User: The target is an aspartyl protease from Eubacteriales.

Target sequence: MRITCRDGLLFISLEVSYQGGKKTVDNVVINTGASRTVISPDAVAEIGIKYGPGDRIVGAYGIGGQQYAFEKQVEGIRFGPFRVGACNVDFGLIDPEGNINGLLGLDLLMQAGVVIDLKNLLFYEGL

Starting minibinder: NKALRRFLEFLFEAILDQYEENKNSSEEEYWPFDIPVEITEEEAKEIVKELKKLLKEEGLDGKISLFLIKKGDIYPIRVFIKPEEEN

Backbone model:
Amino acid sequence: MRITCRDGLLFISLEVSYQGGKKTVDNVVINTGASRTVISPDAVAEIGIKYGPGDRIVGAYGIGGQQYAFEKQVEGIRFGPFRVGACNVDFGLIDPEGNINGLLGLDLLMQAGVVIDLKNLLFYEGL
Amino acid sequence: NKALRRFLEFLFEAILDQYEENKNSSEEEYWPFDIPVEITEEEAKEIVKELKKLLKEEGLDGKISLFLIKKGDIYPIRVFIKPEEEN
């Protein structure tokens, strides 16, 4: 999978599967410094992801500092050759300017077993 | 803070949806849910304070109550919806 480097950040796209819908989320930053993945709810609203009764409020780190998010289980996340089945993802507004739609954290990066090749700007499976 | 305001709008929209679904129900159904949290007590207090301001702006502060409760080391937000009176 190709990585786009701009403004000192590493961008990819990922796909969220929720309640039979699928949405590709662009402008997701690879963030090895974050323990949890966060996606903007506005980027996935069309497949029905919004705060619902019983969703947990958690802390999230965004571009402007600490923010709040709601946690929701999705049926899957896909990015490049990687597929993660049912998992919990945090949903919060991480970029007030709207240029970043998500932060892909260690929770999904480590579960998928990724290799980030910074010289070639590639994202591929380790063995 | 734009990110805080947008987050509060997500919560508030869900609370309004629950109010509309339940405002005509029986009185005994008025603990519809607790909002679980993994944030500090001070952060939960901030959310409750801001949500109460939104409820007052919408004229719902007499119909919907929000308060912080303690369950061990966490402080969920309890949402309480009063039934509509029949007059």

All structures and effects on binding here are computed by a model, not measured.

The first round makes F7V and E43F in the binder. What happens?

Advisor: F7, in the first helix, rests against target I57, Y68 and A69. E43, in the second, hydrogen-bonds to target Q66 and touches Y68. The variant ranks worse than the start and has no reliable pose. Valine may be too small to replace the ring, but both mutations could contribute.

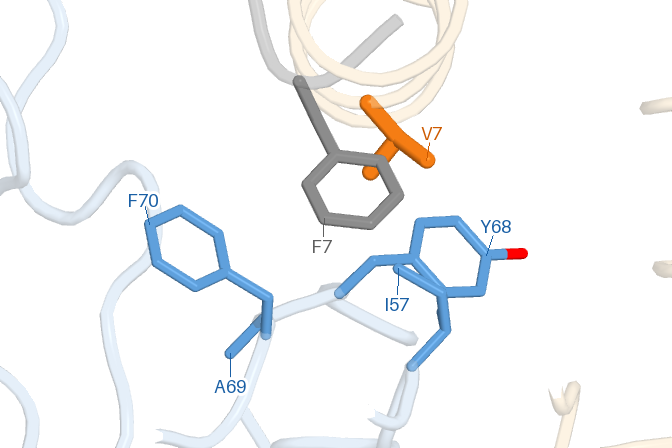
F7V near target I57, Y68 and A69, with the old side chain gray, the new one orange and target residues blue. Here and below, any dashes link polar atoms that lie close in one sampled model; only those that persist from model to model count as bonds in the text.

User: What about F7Y and E43D?

Advisor: These alter the same contacts, around target I57, Y68 and Q66. Predicted binding is far weaker, and the binder's placement is uncertain. A hydroxyl may suit the nonpolar patch poorly, or aspartate may fall short of Q66.

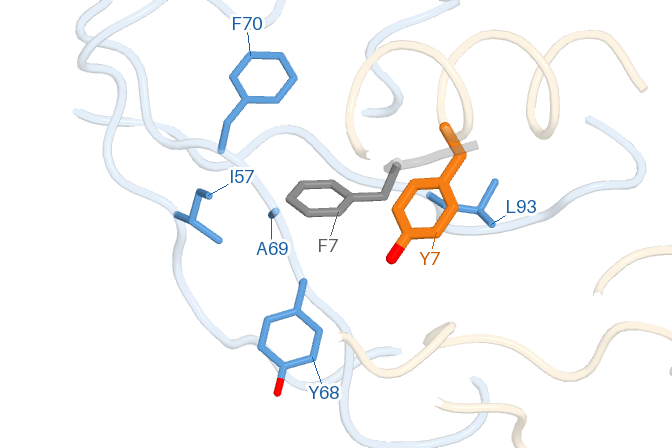
F7Y beside target I57, Y68 and A69.

User: And V37M with E38D, in the binder's loop?

Advisor: V37 touches target I57. E38 meets target V58, forms a salt bridge with R56 and hydrogen-bonds to I57 backbone to backbone. The ranking is essentially unchanged, so the start remains the current lead. M37 still touches I57, though binder I47 no longer does. D38 loses V58 and the salt bridge but keeps the backbone bond and contact with R56, suggesting the bridge is dispensable.

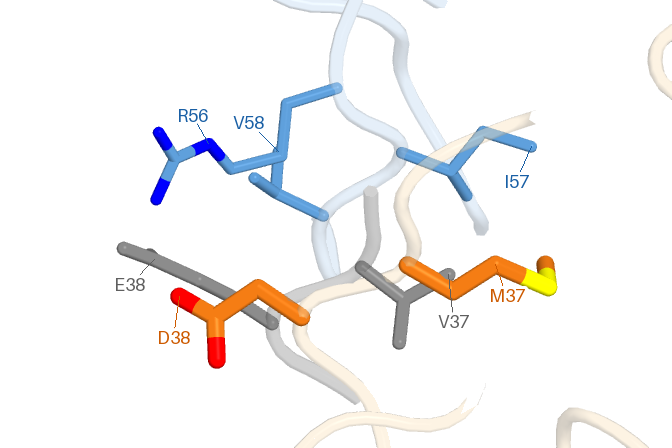
V37M and E38D with target R56, I57 and V58.

User: How does F7V fare with F10M?

Advisor: F7 covers the target's I57 patch, while F10 lies against target P41 and F70. The modelled interaction gets weaker. No dependable pose emerges, but removing both rings plausibly leaves the helix fitting less snugly.

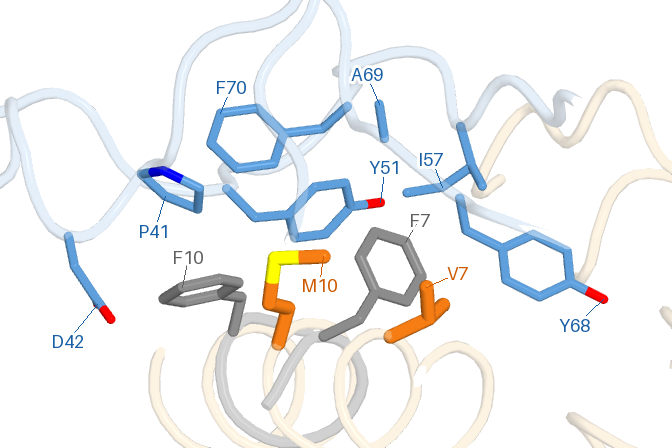
F7V and F10M near target P41, I57, Y68 and F70.

User: What do V37E and E38Q do?

Advisor: The original residues lie along target R56, I57 and V58. This pair is predicted to impair binding, with the new contacts unresolved. Putting a charge beside nonpolar I57 may be costly.

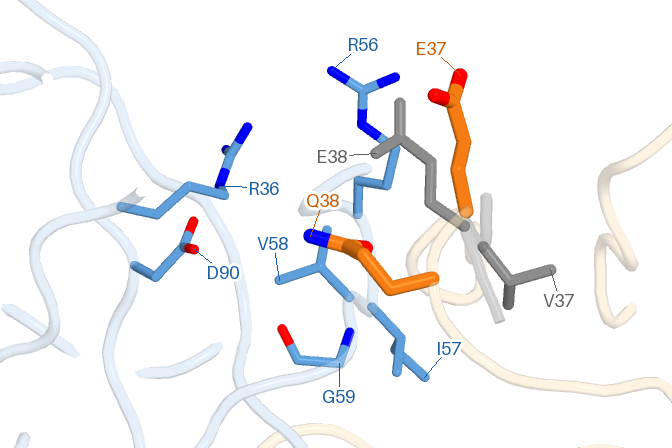
V37E and E38Q laid onto the earlier pose, near target R56, I57 and V58.

User: Suppose the mutations are D17Y and E43L.

Advisor: D17 forms a salt bridge with target K50, and E43 hydrogen-bonds to target Q66. The design ranks worse and cannot be placed reliably. Tyrosine lacks the charge and leucine's side chain cannot hydrogen-bond, so either loss could matter.

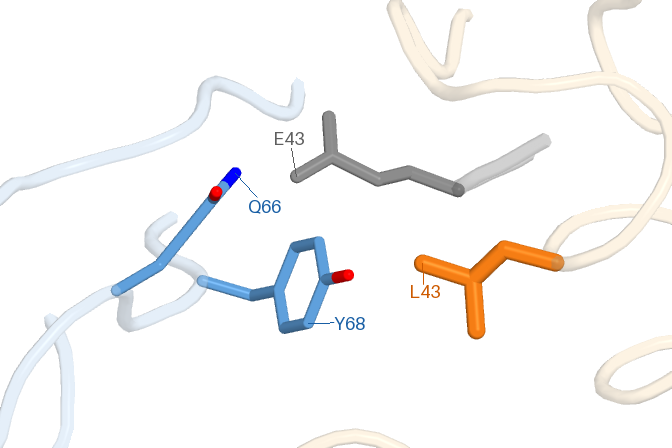
E43L beside target Q66 and Y68.

User: And D17Q with V37Q?

Advisor: D17 pairs with target K50, and V37 leans on target I57. Predicted binding is weaker. With no trustworthy pose, the lost charge pair and the added polarity near I57 are only possible causes.

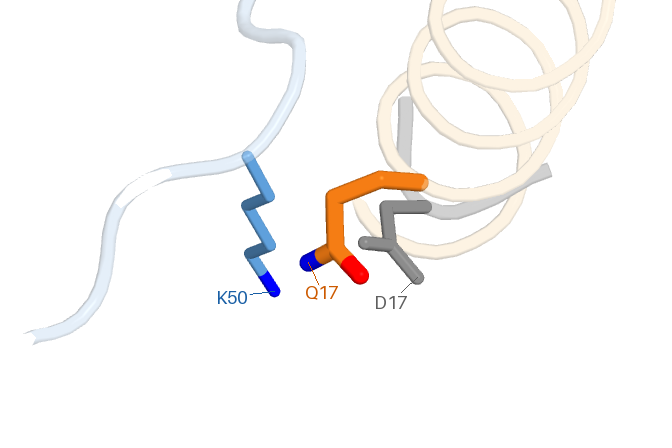
D17Q laid onto the earlier pose, near target K50.

User: What comes of L4N and V37I?

Advisor: L4 sits against target Y68, and V37 against I57. The variant ranks worse, and its geometry is uncertain. Asparagine may cover an aromatic ring less well than leucine, although the bulkier isoleucine could also be responsible.

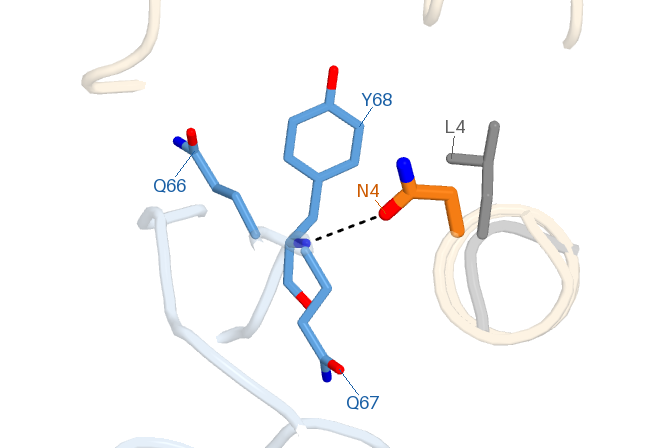
L4N near target Q66, Q67 and Y68.

User: How about E38F and E43S?

Advisor: These glutamates make polar contacts with target R56 and Q66, respectively. The modelled interaction gets much weaker, leaving no clear pose. Phenylalanine cannot offset arginine's charge, and serine is probably too short to reach Q66.

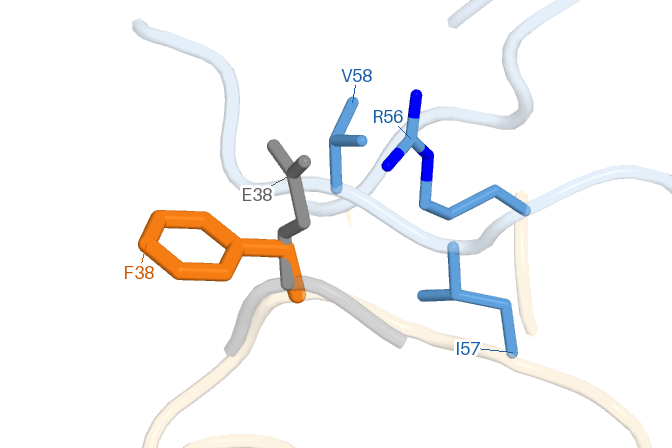
E38F laid onto the earlier pose, beside target R56, I57 and V58.

User: The next round combines F10Y and A14G. What is predicted?

Advisor: F10 contacts target P41 and F70, and A14 contacts Y51. The pair ranks better and becomes the current lead. Y10 keeps the ring's contacts and adds a hydrogen bond to target D42, while G14 only grazes Y51. A hydroxyl reaching an acid at the edge of a nonpolar patch is a plausible explanation, though neither mutation is tested alone.

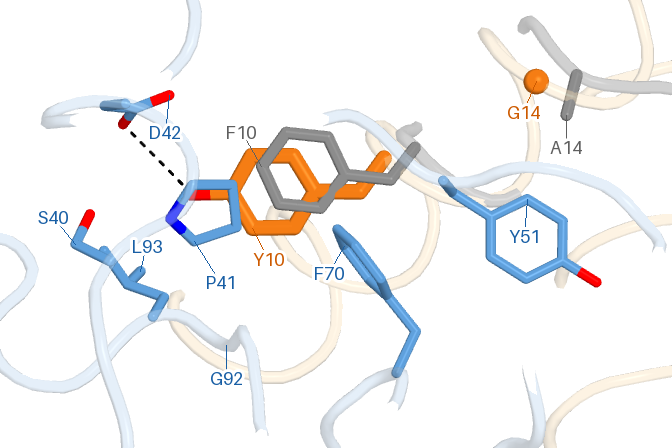
F10Y and A14G with target P41, D42, Y51 and F70.

User: From there, what about G14V and V37Q?

Advisor: G14 skims target Y51, and V37 meets I57. Predicted binding is far weaker than for the current lead, with no settled pose. Valine may crowd Y51, and glutamine may again be a poor neighbour for I57.

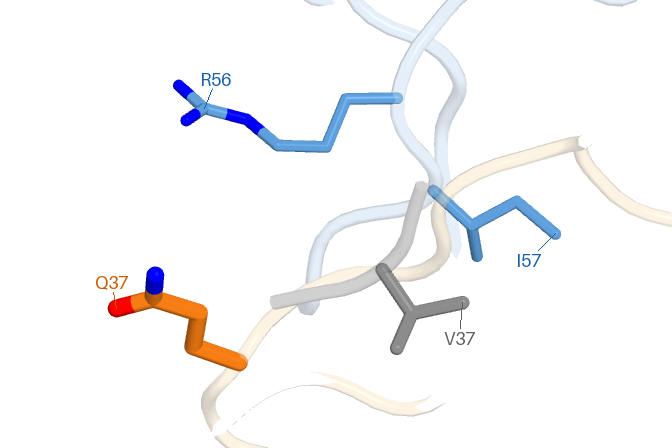
V37Q laid onto the earlier pose, near target R56 and I57.

User: And R6Y with E43W?

Advisor: R6 forms a salt bridge with target D42 and touches L93. In the current lead, E43 rests on target Y68. This variant ranks far worse, and its contacts cannot be assigned. Losing the charge opposite D42 may hurt, as may forcing in a large indole near Y68.

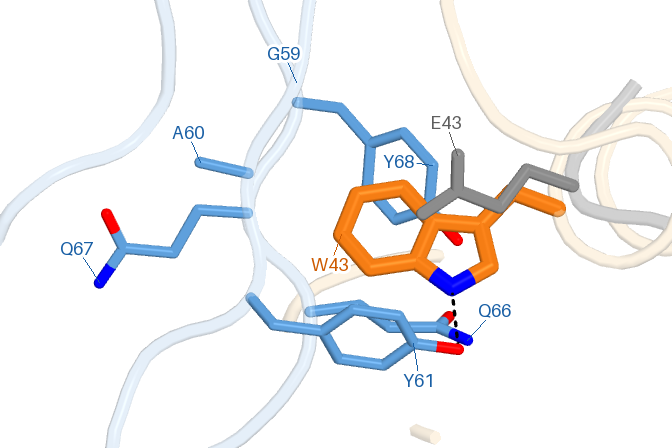
E43W among target Y61, Q66 and Y68.

User: What happens with L11V and E38D?

Advisor: L11 touches target Y51 and I57, while E38 touches R56 and bonds to the I57 backbone. The pair is predicted to improve binding and is carried forward. V11 keeps both partners and D38 keeps the backbone bond. Binder A3 loses target Q67, and binder V37 and I39 lose I57, so the contacts do not explain the gain.

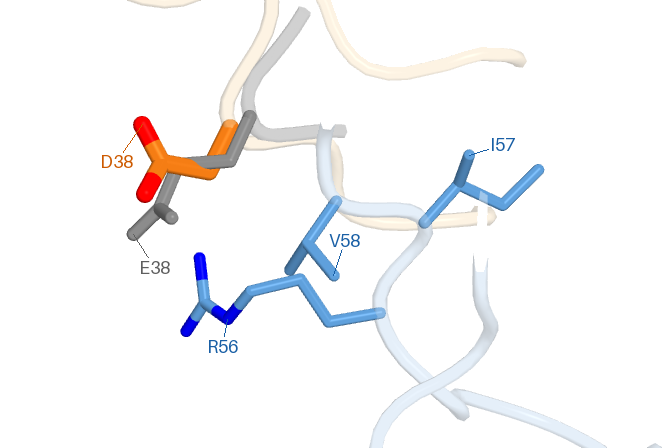
E38D alongside target R56, I57 and V58.

User: What about A3S and L60Y?

Advisor: Neither binder residue consistently touches the target in the current lead. Predicted binding stays about level, and the mutations are not kept. S3 hydrogen-bonds to target Q67, while Y60 makes no lasting contact. The new bond may merely replace one with water.

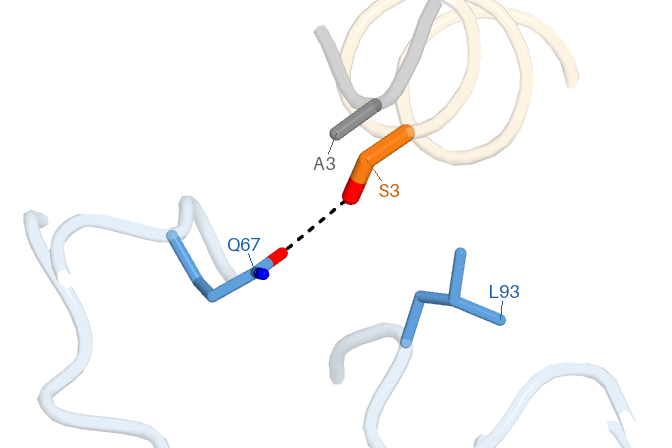
A3S near target Q67 and L93.

User: How do Q18Y and I35L fare?

Advisor: Q18, in the first helix, touches target P53, and I35, in the first strand, touches I57. The modelled interaction gets stronger, making this the current lead. Y18 and L35 both lie against P53. Binder I39 also regains target I57, and binder E46 hydrogen-bonds to Y68 again. Aromatic and aliphatic groups suit a proline ring, which may explain the gain, but the mutations' effects cannot be separated.

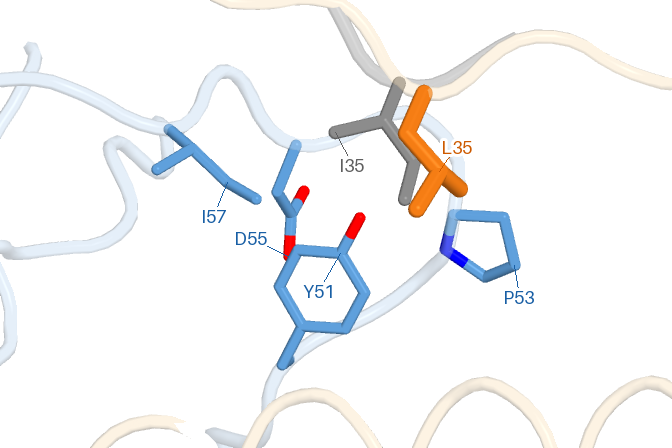
I35L with target Y51, P53 and I57.

User: And K2R with A3S?

Advisor: K2 has no stable target partner, and A3 just brushes target L93. The ranking hardly moves, so the current lead stands. R2 finds no partner either, and S3 only skims Q67 and L93, probably too lightly to matter.

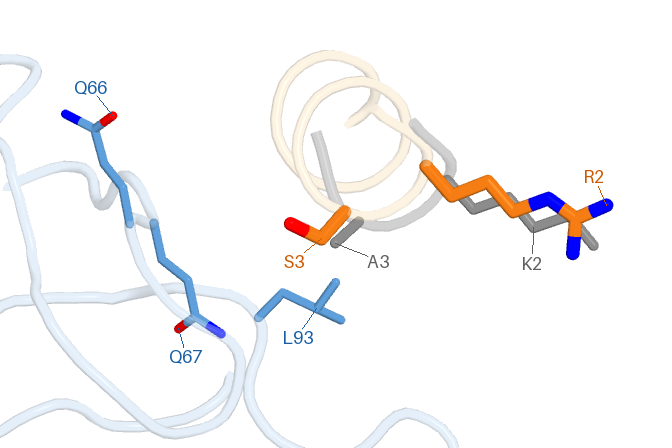
K2R and A3S near target Q66, Q67 and L93.

User: What if K2R comes with D61L?

Advisor: Neither binder residue holds a steady target contact. The variant ranks far worse. R2 and L61 also stay off the target, yet binder L35 shifts from target P53 to Y51, I39 loses I57, and E46 loses its bond to Y68. Since K2R appears tolerated alongside A3S, suspicion falls on D61L, which may disturb a loop supporting the fold.

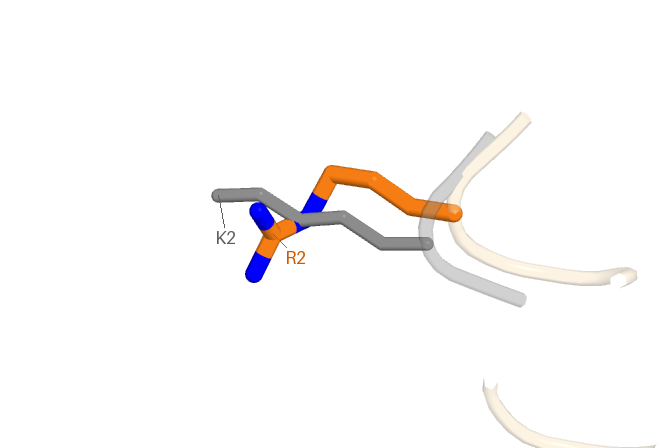
K2R, with no target residue close enough to draw.

User: Which design is best overall?

Advisor: The one carrying F10Y, L11V, A14G, Q18Y, I35L and E38D. It ranks far better than the start, and its interface is predicted with confidence.

Final sequence: NKALRRFLEYVFEGILDYYEENKNSSEEEYWPFDLPVDITEEEAKEIVKELKKLLKEEGLDGKISLFLIKKGDIYPIRVFIKPEEEN

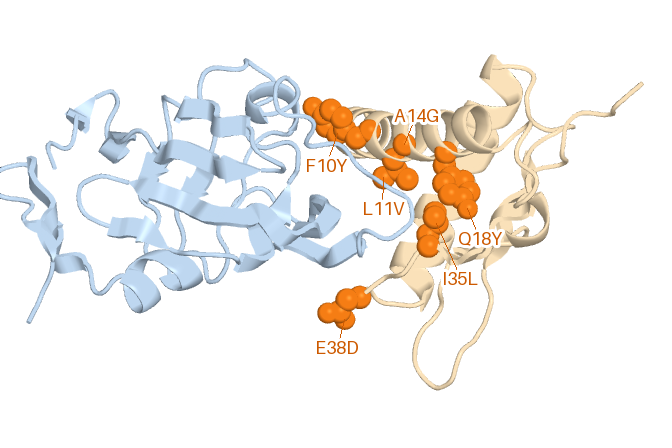
The final complex, with the target pale blue, the binder pale orange and side chains that differ from the start as orange spheres.

User: What does this target want from a binder?

Advisor: The predictions favor a nonpolar core, with binder L4, F7, V11, I39 and I47 covering the surface around target Y51, I57 and Y68, and binder Y18, F33 and L35 gathered on P53. Binder P36 and D38 hold the target's I57 backbone through hydrogen bonds, and either acid is tolerated at 38.

Around that core, they favor matched polar groups: binder R6 and Y10 at target D42, D17 at K50, E43 at Y61 and Q66, and E46 at Y68.

Because the mutations come in pairs, lessons about single positions are tentative. The predictions argue against replacing binder F7 or E43, removing the charge at 6, 17, 38 or 61, making 4 or 37 polar, or putting a bulky side chain at 14.